Mutating a nanobody against a RelE/ParE family toxin

Our starting design was a nanobody that sat across a mostly helical face of its target, a RelE/ParE family toxin from a type II toxin-antitoxin system of Pseudomonadota.

The starting nanobody: QVQLVESGGGLVQPGRSLRLSCAASGYTIPIIESAWYRQAPGKQRELVASIFDSGGTYYADSVKGRFTISRDNGKNTVYLQMNSLKPEDTAVYYCNVDFGRYWGQGTQVTVSS

The target: MKPLRFLGTSRNDLRGFPMETRHAVGMELNRVQCGGMPSDWKPMPTVGIGVYELRIRAGGEWRVIYAAKFAEAVYVLHAFQKKDQQTRQSDIDIAKRRYKTLGGPTHA

Predicted starting complex, target first:
């Protein structure tokens, strides 16, 4: 089972989620740590290879963008409430910026 | 060097109680969320209870009214009070912090007549 690593403010941003959403995030991230997929997900190739968005509907539309391709960990890139039908470019850009911090020699 | 250590497991008869503890060491930032999961043989690991830094709690339906999650004022120890234990509560119980960022090694709880 892979450990989790939180980039930027992503851990603290989860404080803003409703309580029922936060426990659902924990259950879904546990599935990803075990090598599986969340119950509801979308690939995010615009952020990077191996990047996905997990989706939770619990009094709103909640999203966690994560990277699972790395052998050492599952990386949580960004957590936010989706307020429009499309993920905002600002949320994509945050995830991209954080994903790029993983761009060193991670293959060793 | 973050380490989570569970304790308090054991063999008990149905209807009895156990109190599990999870002590976190080496964790230098405030814990946002602590949780207990359990895994029975041949089954998937399942969330039992969680507690947030705000004091908010969550319980799986199978344990509501019987189990209570709490934490101490030091904030690095979380507890699971398990009352009215049933054979179906038999599992390895794992604690974690921050949505699975770090996990303990687990403590066995066995409830048998």
């Amino acid at each position: 089972m892979k450990p989790l690593r939180f980039l930027g403010t992503s851990r603290n941003d989860l404080r803003g989620f409703p309580m029922e959403t936060r426990h659902a995030v924990g259950m879904e991230l546990n599935r990803v740590q075990c090598g599986g997929m969340p119950s509801d997900w979308k690939p995010m190739p615009t952020v990077g290879i191996g990047v996905y968005e997990l989706r939770i509907r619990a009094g709103g539309e909640w999203r966690v963008i994560y990277a699972a391709k790395f052998a050492e960990a599952v990386y949580v890139l960004h957590a936010f409430q989706k307020k429009d039908q499309q993920t905002r470019q600002s949320d994509i850009d945050i995830a991209k910026r954080r994903y790029k911090t993983l761009g060193g020699p991670t293959h060793a | 060097q973050v380490q989570l250590v569970e304790s308090g497991g054991g063999l008990v008869q149905p209807g009895r109680s156990l109190r599990l503890s999870c002590a976190a060491s080496g964790y230098t930032i405030p814990i946002i969320e602590s949780a207990w999961y359990r895994q029975a043989p041949g089954k998937q690991r399942e969330l039992v209870a969680s507690i947030f830094d705000s004091g908010g709690t969550y319980y799986a339906d199978s344990v509501k009214g019987r189990f209570t999650i709490s934490r101490d004022n030091g904030k690095n120890t979380v507890y699971l009070q398990m009352n009215s234990l049933k054979p179906e509560d038999t599992a390895v119980y794992y604690c974690n912090v921050d949505f699975g960022r770090y996990w303990g090694q687990g403590t066995q709880v066995t409830v048998s007549s």

Its CDR1 lay against target R11 and R15, CDR2 spanned target R15 to H23, and CDR3 reached both the helices and a strand at target F6. Even the framework took part, touching target M1, M27 and N30. Residues are numbered sequentially along each chain, without an antibody scheme. All structures and binding effects here were computed, not measured.

1. We began with S54->A in CDR2, where the serine only grazed target R22. After this mutation, the binder showed a large loss in predicted affinity. No reliable pose emerged, and so faint a contact hardly explained the loss. The starting sequence remained our working design.

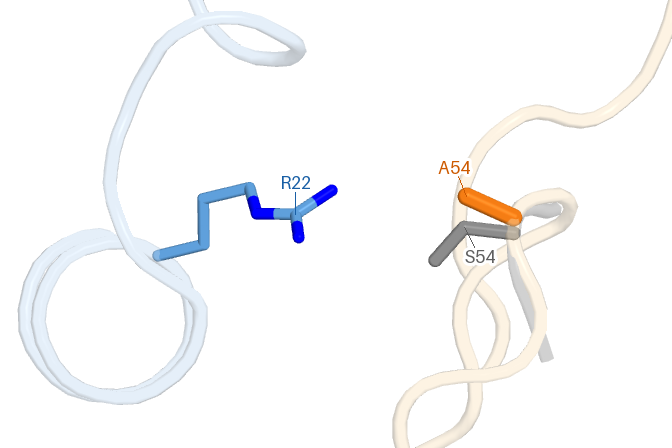
S54->A overlaid on the earlier pose near target R22, with the old side chain gray, the new one orange and the target blue. Throughout, dashed lines are the polar contacts of just the one model drawn; some don't hold up in repeat predictions, and the text doesn't count them.

2. Next came Y58->E, replacing a CDR2 tyrosine that rested against target H23. With the binder so modified, its computed affinity fell. The pose was uncertain, but glutamate probably offered less packing surface, and it may have been repelled by nearby target E20.

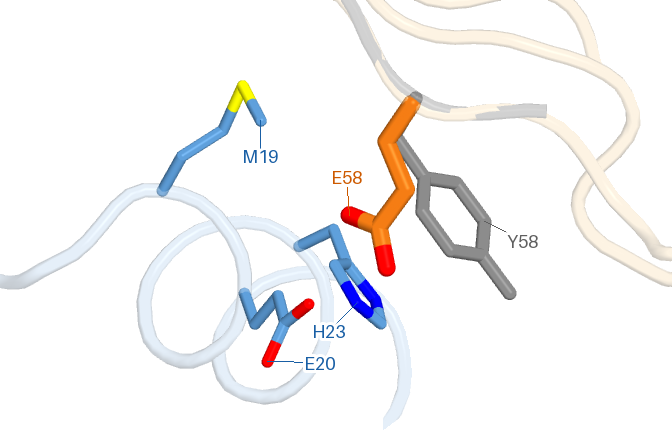
Y58->E overlaid on the earlier pose, with target M19, E20 and H23.

3. This design paired D53->K in CDR2 with G100->S in CDR3. The aspartate had formed a salt bridge with target R15, and the glycine a backbone hydrogen bond with target Q33. With both made, recognition was predicted to deteriorate. The binder could not be placed with confidence. Lysine facing arginine was a plausible cause, though either mutation could have contributed.

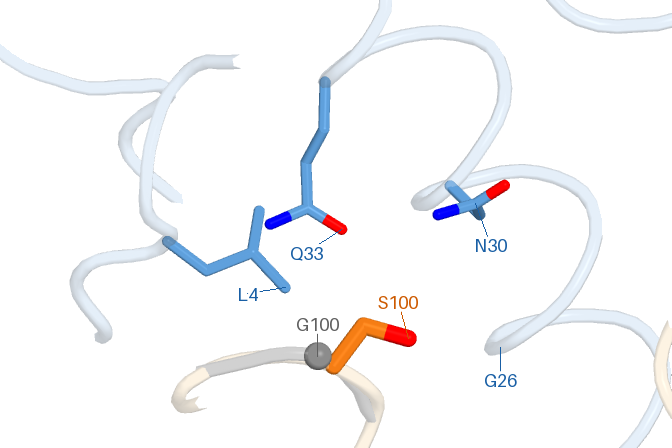
G100->S overlaid on the earlier pose, with target L4, G26, N30 and Q33.

4. D53->S changed only the aspartate that paired with target R15. Modelled binding under this mutation was impaired. There was no dependable pose, but the result suggested that the negative charge was useful on this arginine-rich face.

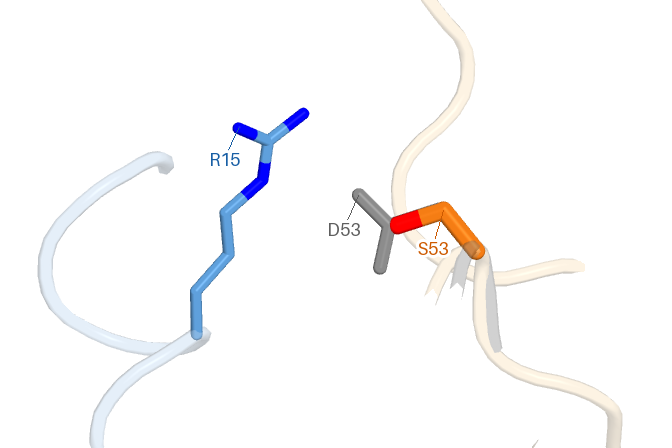
D53->S overlaid on the earlier pose beside target R15.

5. G100->Y changed only the glycine whose backbone bonded to target Q33. Introducing it lowered the predicted affinity. The new contacts were unclear; perhaps the ring lacked room, or the loop needed a backbone shape that glycine adopts easily.

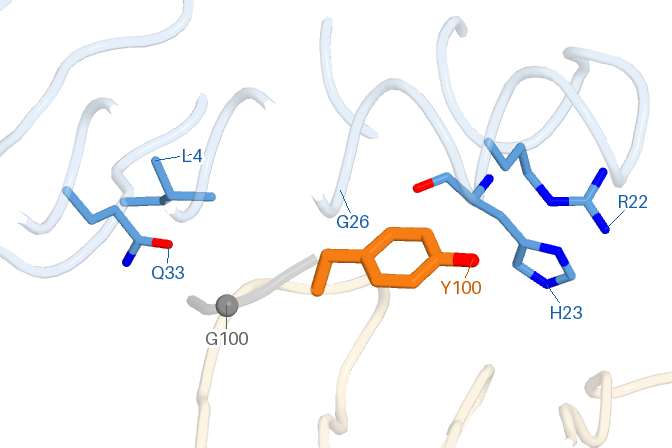
G100->Y with target L4, R22, H23, G26 and Q33.

6. Then came Y58->F and F99->Y together. Binder Y58 had leaned on target H23, and F99, in CDR3, on target L14, R22 and G26. For this variant, the computed strength of binding grew greatly. F58 touched target M19 and E20 as well as H23. Y99 kept the old contacts, reached target F6 and hydrogen-bonded to target R22, as the backbone of binder I32 now did too. Broader packing and added hydrogen bonds probably helped, though neither mutation could be credited alone. This became the working design.

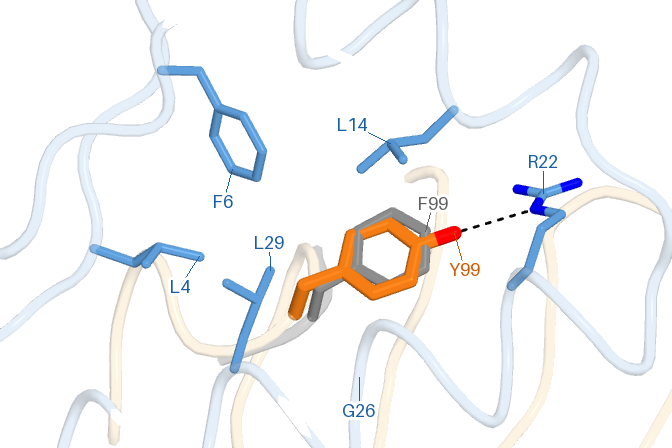
F99->Y among target L4, F6, L14, R22, G26 and L29.

7. In CDR1, I32->Y replaced an isoleucine that lay against target R11 and R15, its backbone bonded to target R22. Afterward, predicted affinity was roughly level with the working design. Tyrosine kept those contacts and added packing and a hydrogen bond with target N12, which may merely have replaced bonds to water. The isoleucine stayed.

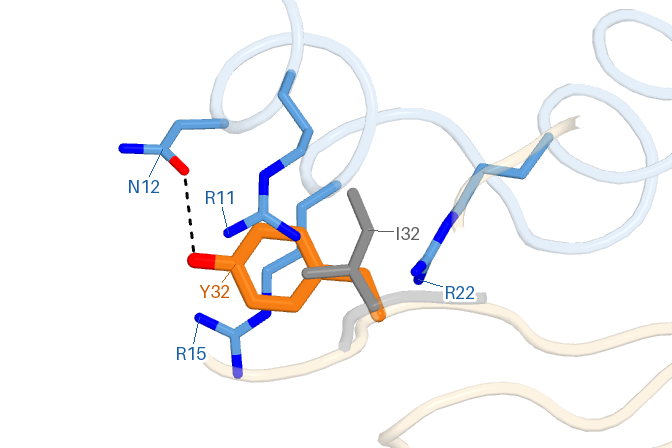
I32->Y with target R11, N12, R15 and R22.

8. I32->Q put a polar amide in place of that same isoleucine beside the target's arginines. Through this mutation, modelled affinity fell sharply. No trustworthy pose resulted. Flexible glutamine was presumably a poor substitute for a greasy surface against the arginines' hydrocarbon stems.

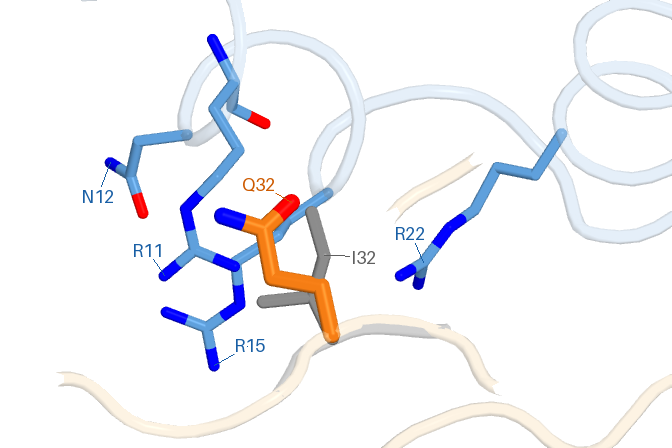
I32->Q overlaid on the earlier pose, with target R11, N12, R15 and R22.

9. S54->N and G56->F enlarged two CDR2 residues that each just brushed target M19. Once they were made, recognition was expected to deteriorate severely. Without a settled pose, crowding or a distorted loop was only a guess, and the two effects could not be separated.

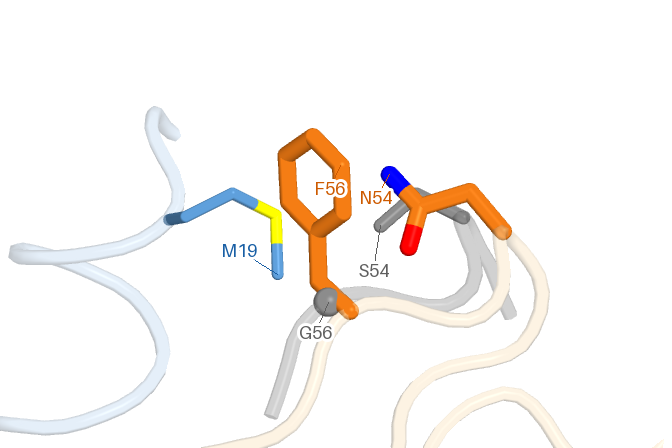
G56->F and S54->N near target M19.

10. I32->V trimmed one carbon from the side chain lying on target R11 and R15. Predicted binding was greatly impaired. Valine kept both contacts and the backbone bond to target R22, while binder F58 lost touch with target M19. A subtle shift in seating was possible, but the contacts did not explain so large a drop.

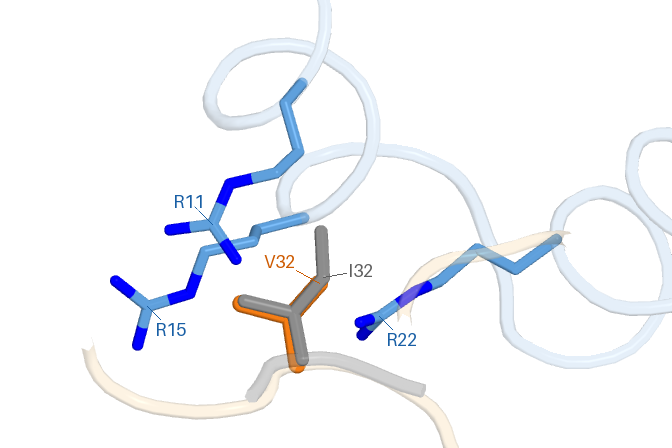
I32->V with target R11, R15 and R22.

11. F58->M exchanged the ring against target M19, E20 and H23 for a flexible, nonpolar chain. Introducing it raised the computed affinity. Methionine met the same residues, and binder W103, in the framework, gained a hydrogen bond to target Q33. The pliable chain may have let the nanobody settle more comfortably. M58 joined Y99 in the working design.

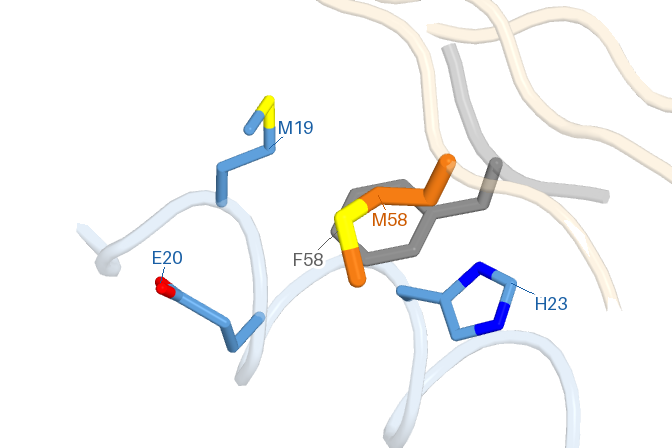
F58->M against target M19, E20 and H23.

12. This design combined I32->A with G100->N. The isoleucine had contacted target R11, R15 and R22, and the glycine backbone target Q33. The predicted strength of binding shrank drastically. A32 scarcely reached target R15, and N100 bonded to the backbone of target G26 instead. In the framework, R45 lost its contact with target M1, and W103 its bond to target Q33. Lost packing, a displaced CDR3, or both may have been responsible.

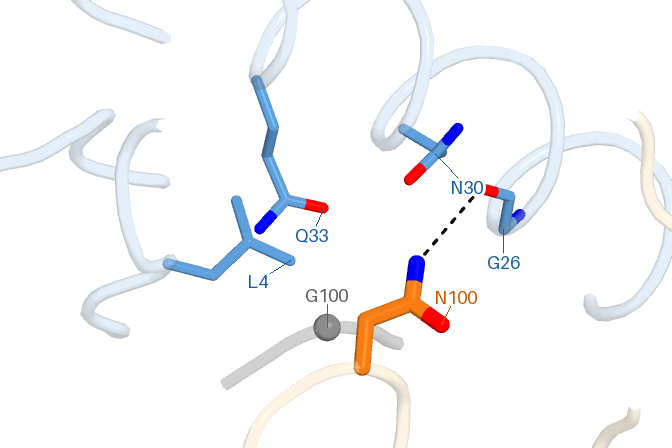
G100->N with target L4, G26, N30 and Q33.

13. Y27->H in CDR1 came with G56->A in CDR2; the old residues made only glancing contact with target R11 and M19, respectively. After these mutations, the binder showed a loss in modelled affinity. H27 had no lasting target contact, while A56 pressed against target M19. That left the loss unexplained, although either mutation might have disturbed its own loop.

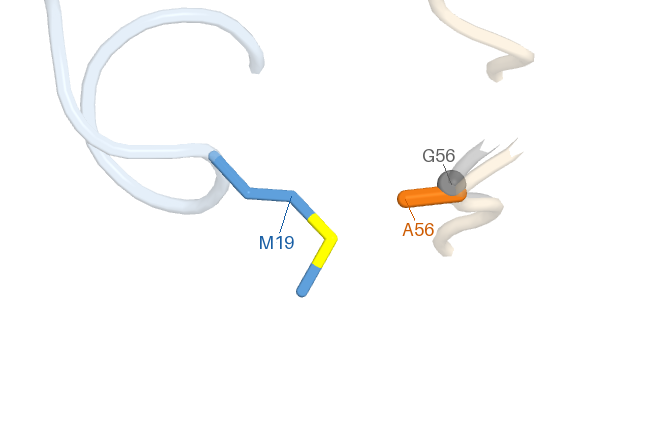
G56->A beside target M19.

14. E33->D shortened a CDR1 glutamate that had no consistent contact with the target. With this modification, predicted affinity fell steeply. D33 gained a salt bridge to target R22, but binder I29, P30 and I32 all let go of target R11. The new bridge apparently did not repay that loss, and the working design stood.

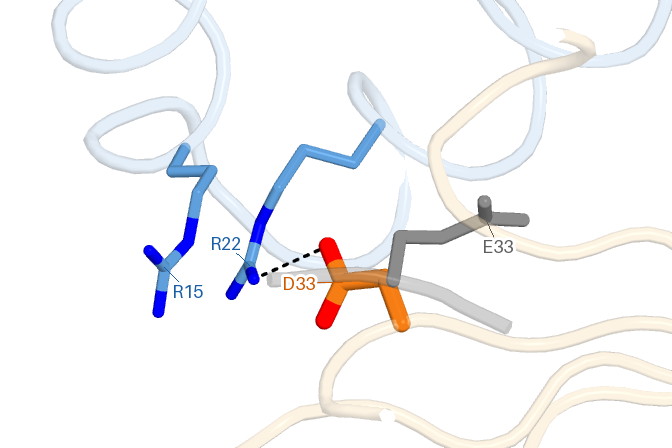
E33->D with target R15 and R22.

15. Now E33->D was combined with M58->Y and R101->E. Binder E33 had no regular partner, M58 lay on target M19, E20 and H23, and R101, in CDR3, touched target F6 close to the like charge of target R11. With all three made, recognition was predicted to improve. D33 again bridged to target R22, and CDR1 again released target R11, but E101 now formed a salt bridge with that arginine while still touching target F6. Y58 kept the packing and hydrogen-bonded to the backbone of target E20. Target R15 gained a salt bridge from binder D98 and packing from binder Y99. Turning repulsion into attraction plausibly offset the CDR1 loss, though no design isolated it. All three mutations entered the working design.

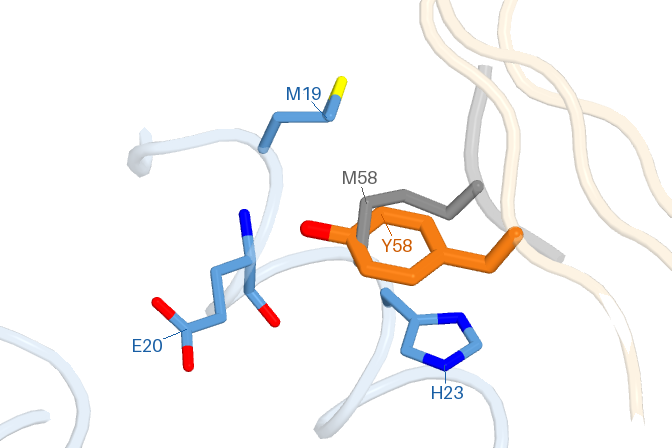
M58->Y against target M19, E20 and H23.

16. D33->N, Y58->N and Y99->F altered, respectively, the salt bridge to target R22, the ring on target M19, E20 and H23, and the ring among target F6, L14, R15, R22 and G26. For this variant, the computed strength of binding shrank greatly. N33 found no stable partner, N58 packed and hydrogen-bonded only with target H23, and F99 lost target F6 and R15. Binder I29 regained target R11, but framework Y37 and W103 lost hydrogen bonds. The damage was probably shared, in unknown proportions.

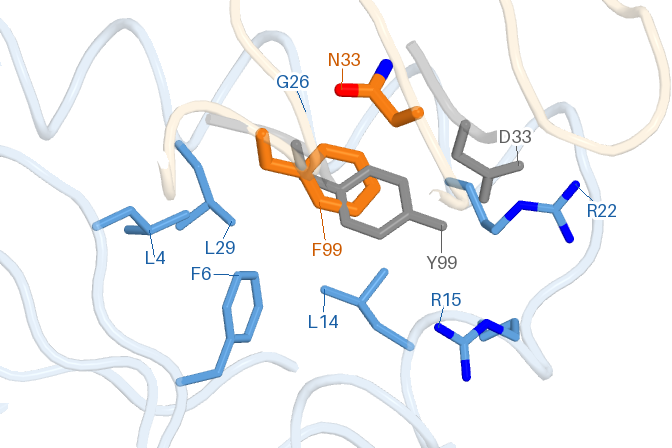
Y99->F and D33->N with target F6, L14, R15, R22 and G26.

The best overall was design 15, which differed from the start by E33->D, F99->Y and R101->E, position 58 having returned to tyrosine. It was predicted to bind far better than the starting design, with a confidently modelled interface.

Its sequence: QVQLVESGGGLVQPGRSLRLSCAASGYTIPIIDSAWYRQAPGKQRELVASIFDSGGTYYADSVKGRFTISRDNGKNTVYLQMNSLKPEDTAVYYCNVDYGEYWGQGTQVTVSS

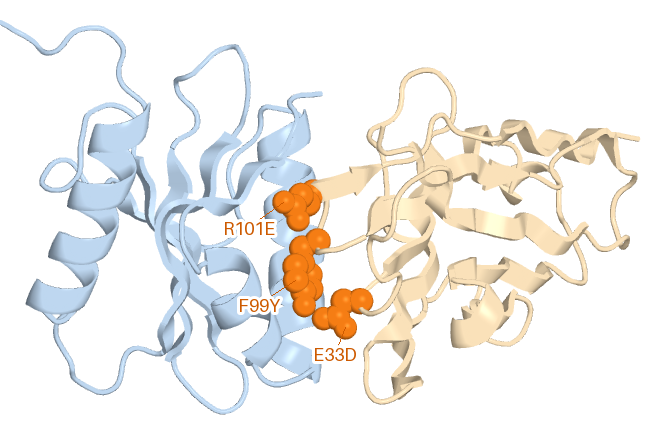
The whole final complex, with the target pale blue, the binder pale orange and the side chains that differ from the start as orange spheres.

So what did this target want? The predictions favored acidic side chains facing its arginines: binder D33 and D53 at target R22, D98 at target R15, and E101 at target R11. D33 was favored only in combination, and was very costly alone. They also favored tyrosine at binder 99, spanning the target's strand and helices, although that mutation was never tested singly. Binder 58 suited a sizeable, mostly nonpolar side chain against target M19, E20 and H23, with methionine preferred to phenylalanine and tyrosine present in the best design. Binder F52 and framework Y37, R45, L47 and W103 supplied further contacts.

On the binder, the predictions favored keeping glycine at 100 and isoleucine or tyrosine at 32. They argued against smaller residues or glutamine at 32, glutamate at 58, and removing the acid at 53. Every design that altered S54 or G56 was also predicted to bind more weakly, so a light contact was no sign that a position was free to change.